The target was DNA polymerase subunit beta from the TACK group, possibly a single domain of it: MLKEWRAWVSRIARVVGELVPSPEVYVIGSVVRGDYVGGNDVDILIVSKHVPEDLRGRGVVKALIEERANLPYYHPFEIHVLRPEEVEYYIRRAGSAVIRVK

The starting antibody Fv, numbered sequentially along each chain: VH: QVQLVQSGAEVKKPGSSVKVSCKASGGTSSKYTISWVRQAPGQGLEYLGEVSPEQGSTNYNKKFKGRVTITADKSTSTAYMELSSLRSEDTAVYYCARLDLRRDPGGLFIYYWGQGTMVTVSS VL: DVVMTQSPLSLPVTLGQPASISCRSSQSLLFGISLNFLNWFQQRPGQSPRRLIYKASDRDSGVPDRFSGSGSGTDFTLKISRVEAEDVGVYYCMQTFGSNITFGQGTKLEIK

Modelled complex:
């Protein structure tokens, strides 16, 4: 899955566009630099001002995205459902390894 | 198939504490929440709080003013709810409820309930 | 907290006739176009609650098709097309949009 991460991310982004209001989608981590051995996970940030504030509600949204994108139960994509004010924390930790895909 | 088994009924005096356990068996999901809900005799359902063991996060109903503590032990698949400074109005059946967000194999938003634990507070 | 209001609180029904239970929330439970954080539960005396409907309209596994849910946003309805003796119990709507889970007061369904 990691070597084909762009195809999977494109599918995830399409599903997000159908489910999440006004979304932005980012990919961060070592996979952005082509380092599939150094990173075991691909972090995907799904950003919308309309997402639930509590983790239970965000967990529901994440599960719907995973199911509709036909992701296997065990997969390397760490999907984060975030509000805009929470994004800086993740981007700051990622440094230059960030791609906006939606 | 997940089964939730709760600890047995308890009789407590006012001012004491109770700790109810909820052990899950048969589950393969790591993506779940455990909620605690109570029901006083002849009354409706009331939320106490929840834990998400994977994220290590909790939420508490502020109505209980910090009297509720909810924890989870992932190694034993057991969640706990402790209610302190007990009063007679805390007499109720206490339920744990588990929501599996995704299952392996297949399934989305699967709900499981424990059998309930009667807690009686009397002097 | 999101306040959930059910009506009626008592619902006597003749066997084989339809039943309808209303639930209103103090704020919208809708996320996006179609995701409503609204559930319906049935509870028989002495038993744990059983979920019937989730996402306002999706029937849970093993729930008979005579149960249906509808509505969006703040107004929701549970319908039983033909009431059977086994349907006796208390029915609750439950929201999971807010930080605290909250329930309606319950509707006691009885056979008259």
């Amino acid at each position: 899955m990691l070597k084909e991460w762009r195809a999977w991310v494109s599918r995830i982004a399409r599903v997000v566009g159908e489910l999440v209001p006004s979304p932005e989608v980012y990919v961060i981590g070592s996979v952005v630099r082509g380092d599939y051995v150094g990173g075991n996970d691909v972090d995907i940030l799904i950003v919308s001002k309309h997402v639930p504030e509590d983790l239970r509600g965000r967990g529901v949204v994440k599960a719907l995205i995973e199911e509709r994108a036909n992701l296997p139960y065990y997969h390397p994509f760490e999907i984060h459902v975030l509000r805009p004010e929470e994004v800086e924390y993740y981007i700051r930790r990622a440094g230059s390894a960030v791609i906006r895909v939606k | 198939q997940v089964q939730l088994v709760q600890s047995g009924a308890e009789v407590k005096k006012p001012g004491s504490s109770v700790k109810v356990s909820c052990k899950a068996s048969g589950g393969t999901s790591s993506k779940y929440t455990i909620s605690w809900v109570r029901q006083a005799p002849g009354q409706g359902l009331e939320y106490l709080g929840e834990v998400s063991p994977e994220q290590g996060s909790t939420n508490y109903n502020k109505k209980f003013k910090g009297r509720v503590t909810i924890t989870a032990d992932k190694s034993t698949s057991t969640a706990y709810m402790e209610l302190s400074s007990l009063r007679s109005e805390d007499t109720a059946v206490y339920y744990c409820a588990r929501l599996d967000l995704r299952r392996d194999p297949g399934g989305l938003f699967i709900y499981y309930w424990g059998q309930g634990t009667m807690v009686t507070v009397s002097s | 907290d999101v306040v959930m209001t059910q009506s009626p609180l008592s619902l006597p029904v003749t066997l084989g006739q339809p039943a309808s239970i209303s639930c209103r929330s103090s704020q919208s439970l809708l996320f996006g176009i179609s995701l409503n954080f609204l559930n319906w539960f049935q509870q028989r005396p002495g038993q744990s609650p059983r979920r019937l409907i989730y996402k306002a309209s999706d029937r849970d596994s093993g729930v008979p098709d005579r149960f249906s849910g509808s509505g969006s946003g703040t107004d929701f309805t549970l319908k039983i097309s033909r009431v059977e003796a086994e349907d006796v119990g208390v029915y609750y709507c439950m929201q999971t949009f807010g930080s605290n889970i909250t329930f309606g007061q319950g509707t006691k369904l009885e056979i008259k």

All structures and binding effects were computed, and none was tested experimentally.

In models of the complex, the variant with arginine in place of VL Phe31 bound far less favorably than the starting design. This CDR-L1 ring had rested against target Val20, Pro21, His50, Val51, Pro52 and Val61. With arginine, no reliable binding arrangement emerged, probably because a charged group suited this largely nonpolar patch poorly.

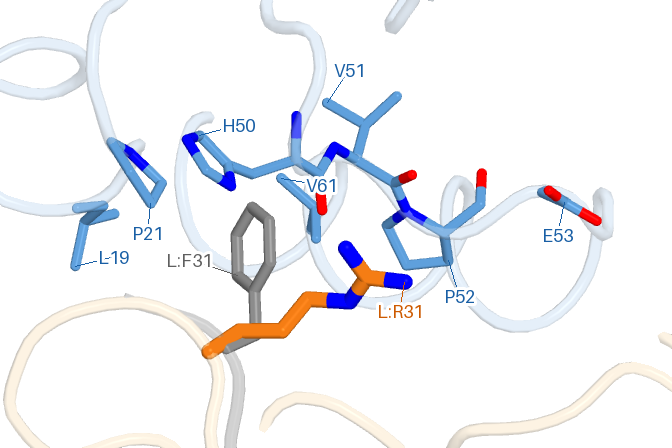
Arginine (orange) in place of VL Phe31 (gray), overlaid on the earlier pose near target Pro21, His50, Pro52 and Val61 (blue). In every panel, a dashed line is a polar contact in that particular model; the text follows the consensus of the predictions, so the two can differ.

For valine in place of VH Phe109, the prediction was greatly reduced binding. The CDR-H3 phenylalanine had covered Val60, Ala63 and Leu64 on a target helix, whereas the variant could not be placed with confidence. Valine is also hydrophobic, but may have been too short to reach that surface.

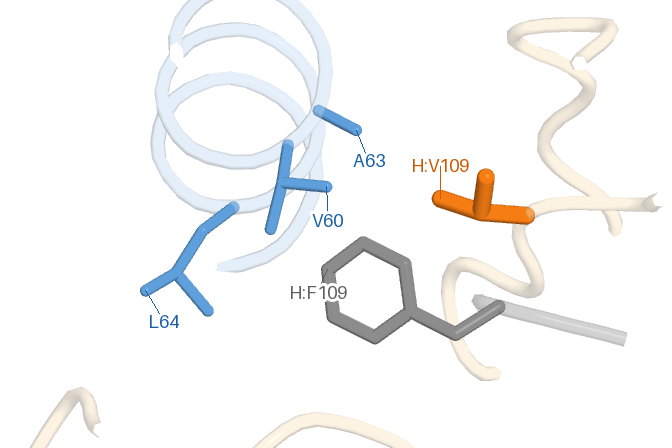
Valine in place of VH Phe109, with target Val60, Ala63 and Leu64.

Phenylalanine in place of VH Arg103 seemed to leave predicted affinity intact. Both side chains only grazed target Tyr73 from CDR-H3, suggesting that neither charge nor ring contributed much. Arginine was retained.

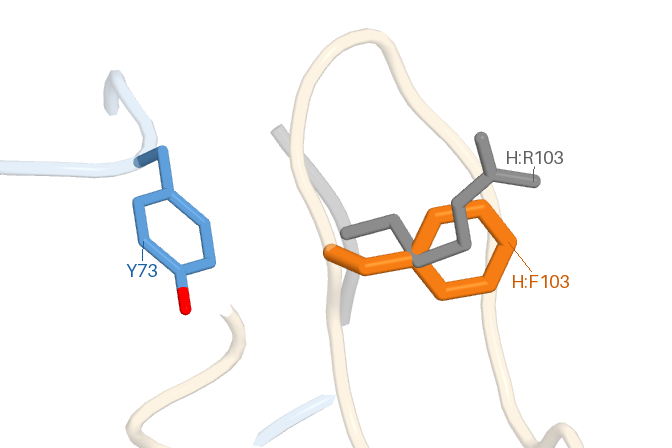
Phenylalanine in place of VH Arg103, near target Tyr73.

Incorporating leucine in place of VH Ser29 was predicted to reduce affinity sharply. The CDR-H1 serine had made only marginal contact with target Tyr73, yet the variant had no dependable pose. So slight a contact did not explain the loss, although the larger side chain might have disturbed the loop.

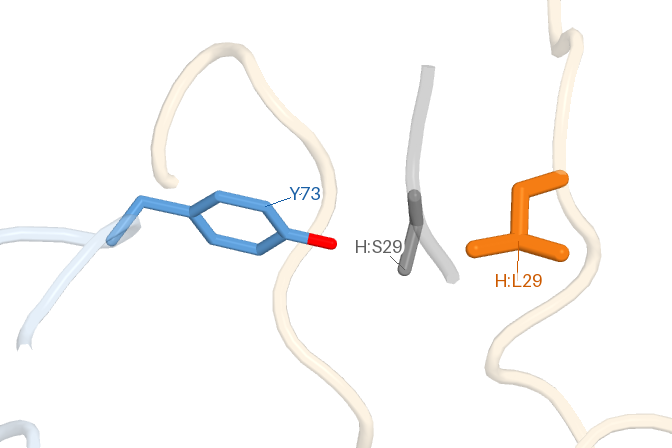
Leucine in place of VH Ser29, overlaid on the earlier pose near target Tyr73.

With lysine in place of VH Ser30, modeled binding remained comparable. This CDR-H1 position hydrogen-bonded to target Tyr73 through its backbone before and after the edit, which probably made the side chain unimportant. The starting design remained the best design so far.

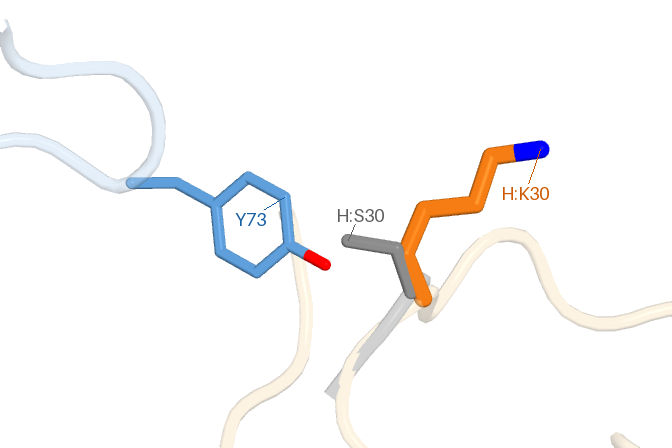
Lysine in place of VH Ser30, near target Tyr73.

Engineered into that design, leucine in place of VH Phe109 tightened predicted binding. Leucine met the same target residues as the ring: Val60, Ala63 and Leu64. Given the result with valine, it plausibly offered enough reach while fitting the helix better than phenylalanine. The edit was carried forward.

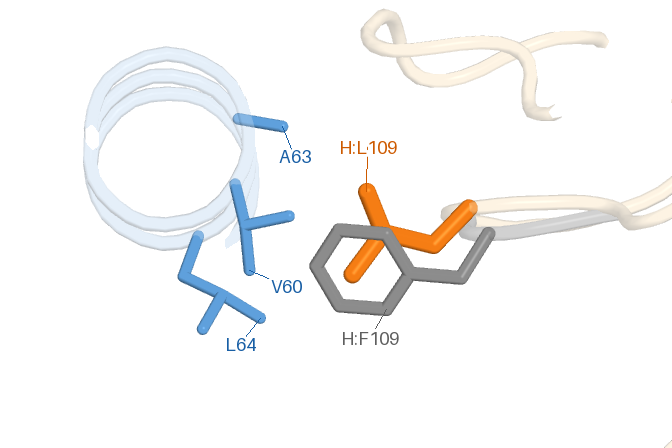
Leucine in place of VH Phe109, with target Val60, Ala63 and Leu64.

In the modeled complex, the variant with lysine in place of VL Phe97 bound more favorably than the best design so far. Either residue at this CDR-L3 position scarcely reached target Asp54, so direct contacts did not account for the gain. Longer-range attraction to the aspartate was one possible cause. Lys97 was kept alongside VH Leu109.

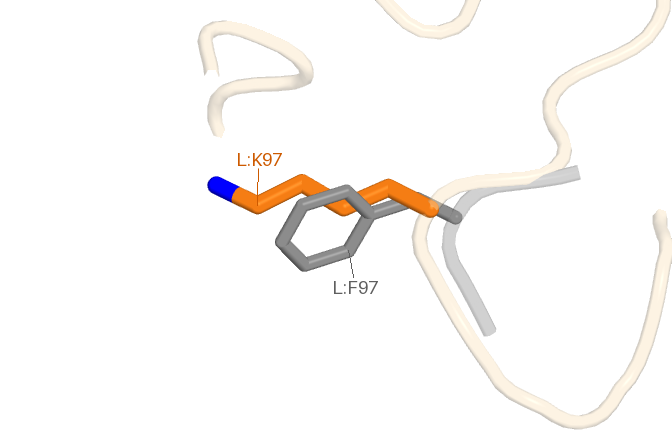
Lysine in place of VL Phe97, with no target residue close enough to be drawn.

For tyrosine in place of VH Leu109, the prediction was weaker binding. Tyrosine lay against target Val60 and hydrogen-bonded to its backbone, but gave up Ala63 and Leu64. Elsewhere, VH Lys31 gained a salt bridge to target Glu66 and VH Arg102 gained contact with target Ala63 and Glu66, while VH Thr33 and Leu99 parted from target Arg56. The larger, more polar ring apparently fitted the helix less well, and leucine stayed.

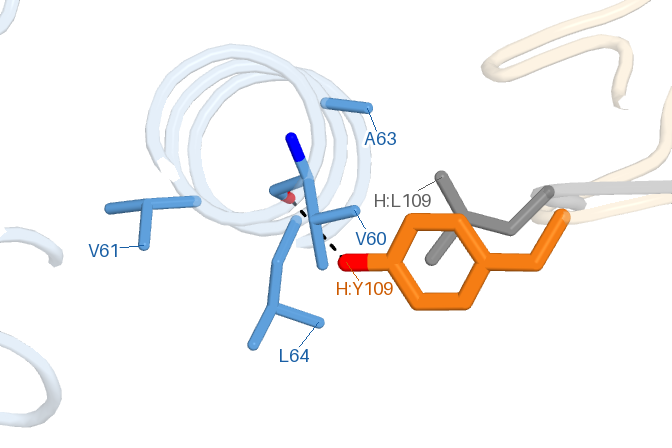
Tyrosine in place of VH Leu109, with target Val60, Val61, Ala63 and Leu64.

Proline in place of VL Thr96 diminished computed affinity. The CDR-L3 threonine had only brushed target Arg56, whereas the proline backbone formed a hydrogen bond to it. The contacts therefore did not explain the decline, which may have reflected proline's restriction of the loop. Threonine was retained.

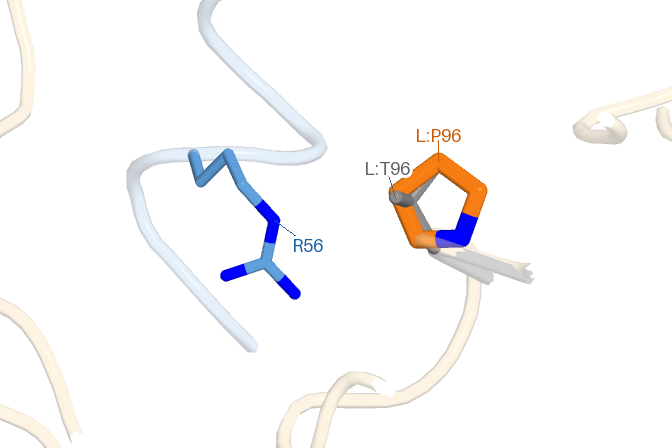
Proline in place of VL Thr96, near target Arg56.

Incorporating proline in place of VL Asn100 was predicted to lower affinity. Neither residue contacted the target consistently, but nearby VL Gly98 and Ser99 lost their backbone hydrogen bonds to target Arg56. Proline probably reshaped CDR-L3, acting on the interface through its neighbors. The edit was dropped.

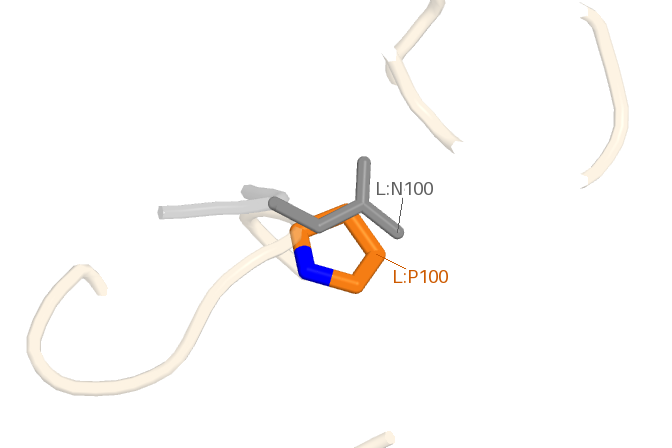
Proline in place of VL Asn100, with no target residue close enough to be drawn.

With tyrosine in place of VH Leu101, modeled binding improved. Both CDR-H3 residues sat against target Gly59 and Val60, where glycine's lack of a side chain may have left room for a flat ring. Neighboring VH Arg102 gained contact with target Ala63 and Glu66, including a salt bridge to the latter. An unfavorable approach between VH Glu50 and target Asp54 disappeared, as did the contacts of VH Thr33 and Leu99 with target Arg56. Most of these shifts had also accompanied VH Tyr109, so they were unlikely to be the whole explanation. Tyr101 joined the best design so far.

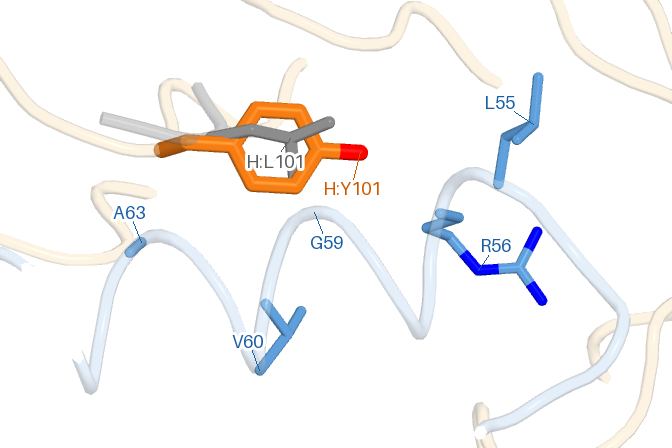
Tyrosine in place of VH Leu101, with target Arg56, Gly59 and Val60.

Engineered into this design, tryptophan in place of VH Arg102 loosened predicted binding. The CDR-H3 arginine had formed salt bridges with target Glu66 and Glu67 and hydrogen bonds to the backbone of target Leu71 and Pro72. Tryptophan lay against Glu66, Glu67 and Tyr73 but made none of those polar links. Their loss presumably outweighed a new contact between VH Tyr101 and target Arg56, and arginine stayed.

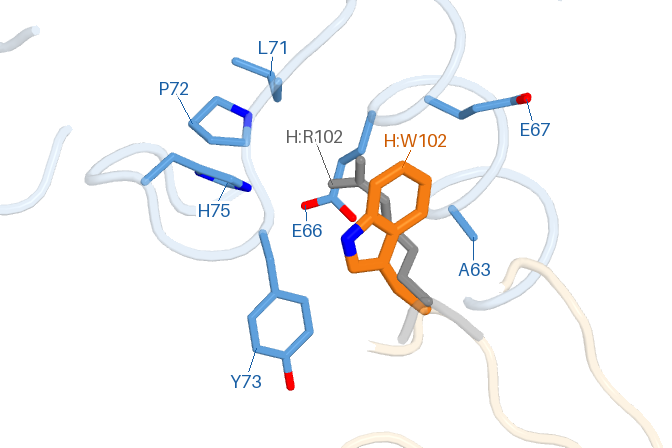
Tryptophan in place of VH Arg102, with target Glu66, Glu67, Leu71, Pro72 and Tyr73.

In models of the complex, the variant with phenylalanine in place of VH Leu109 bound less favorably than the best design so far. Here leucine contacted target Val60 and Leu64, while the restored ring contacted Val60 and Ala63, and VH Tyr101 again reached target Arg56. The preference for leucine thus held in the presence of the other retained edits, consistent with a better fit, and leucine was kept.

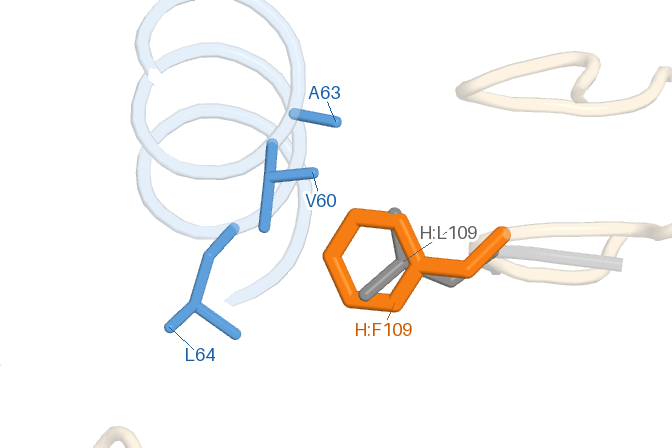
Phenylalanine in place of VH Leu109, with target Val60, Ala63 and Leu64.

For histidine in place of VH Gln55, the prediction was essentially unchanged binding. Both CDR-H2 residues leaned on target Leu55, a contact that similarly sized polar side chains could apparently make equally well. Glutamine remained.

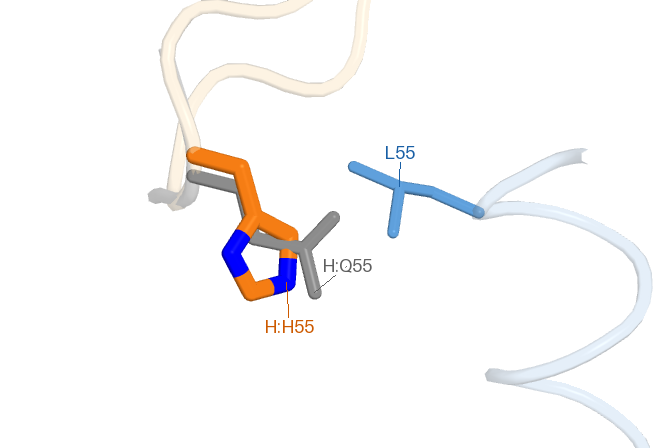
Histidine in place of VH Gln55, beside target Leu55.

Lysine in place of VH Arg103 seemed to preserve computed affinity. Like arginine and phenylalanine, lysine only skimmed target Tyr73, again suggesting a tolerant position at the edge of the interface. The edit was not carried forward.

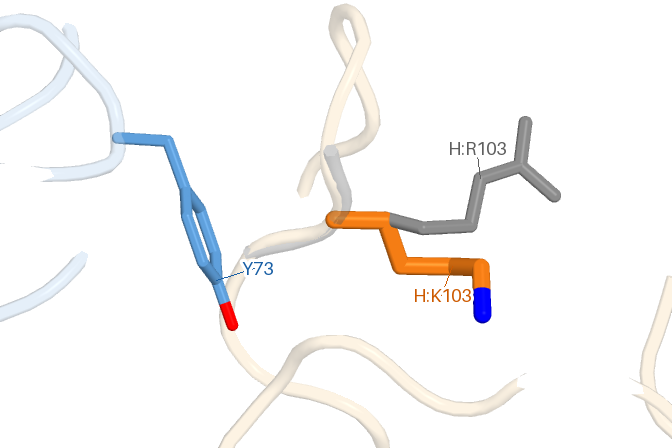
Lysine in place of VH Arg103, near target Tyr73.

The best design overall combined tyrosine in place of VH Leu101, leucine in place of VH Phe109 and lysine in place of VL Phe97. Its interface was modeled with confidence, and it was predicted to bind far better than the starting design.

Its sequence was: VH: QVQLVQSGAEVKKPGSSVKVSCKASGGTSSKYTISWVRQAPGQGLEYLGEVSPEQGSTNYNKKFKGRVTITADKSTSTAYMELSSLRSEDTAVYYCARLDYRRDPGGLLIYYWGQGTMVTVSS VL: DVVMTQSPLSLPVTLGQPASISCRSSQSLLFGISLNFLNWFQQRPGQSPRRLIYKASDRDSGVPDRFSGSGSGTDFTLKISRVEAEDVGVYYCMQTKGSNITFGQGTKLEIK

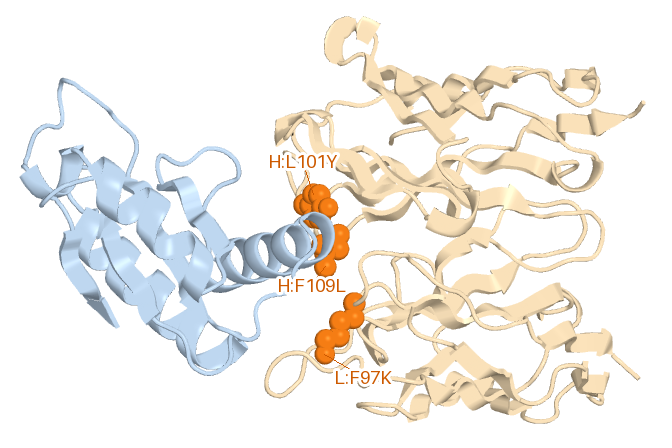
The whole final complex, with the target pale blue, the binder pale orange and the side chains that differ from the start as orange spheres.

Taken together, the predictions favored nonpolar coverage of the target helix from Gly59 to Leu64. Leucine was preferred at VH 109, and tyrosine over leucine at VH 101, with further contacts from the unedited VH Leu108, VL Leu35 and VL Phe37. The adjoining target patch around Pro21 and Pro52 favored the hydrophobic ring of VL Phe31. Around this core, the models favored arginine at VH 102 facing target Glu66 and Glu67, lysine over phenylalanine at VL 97, and a CDR-L3 backbone able to hydrogen-bond to target Arg56, which also paired with VH Glu50.

VH 30, 55 and 103 tolerated the edits tried without predicted benefit. The predictions argued against arginine at VL 31, valine or an aromatic ring at VH 109, tryptophan at VH 102, leucine in place of the small VH Ser29, and proline at VL 96 or 100.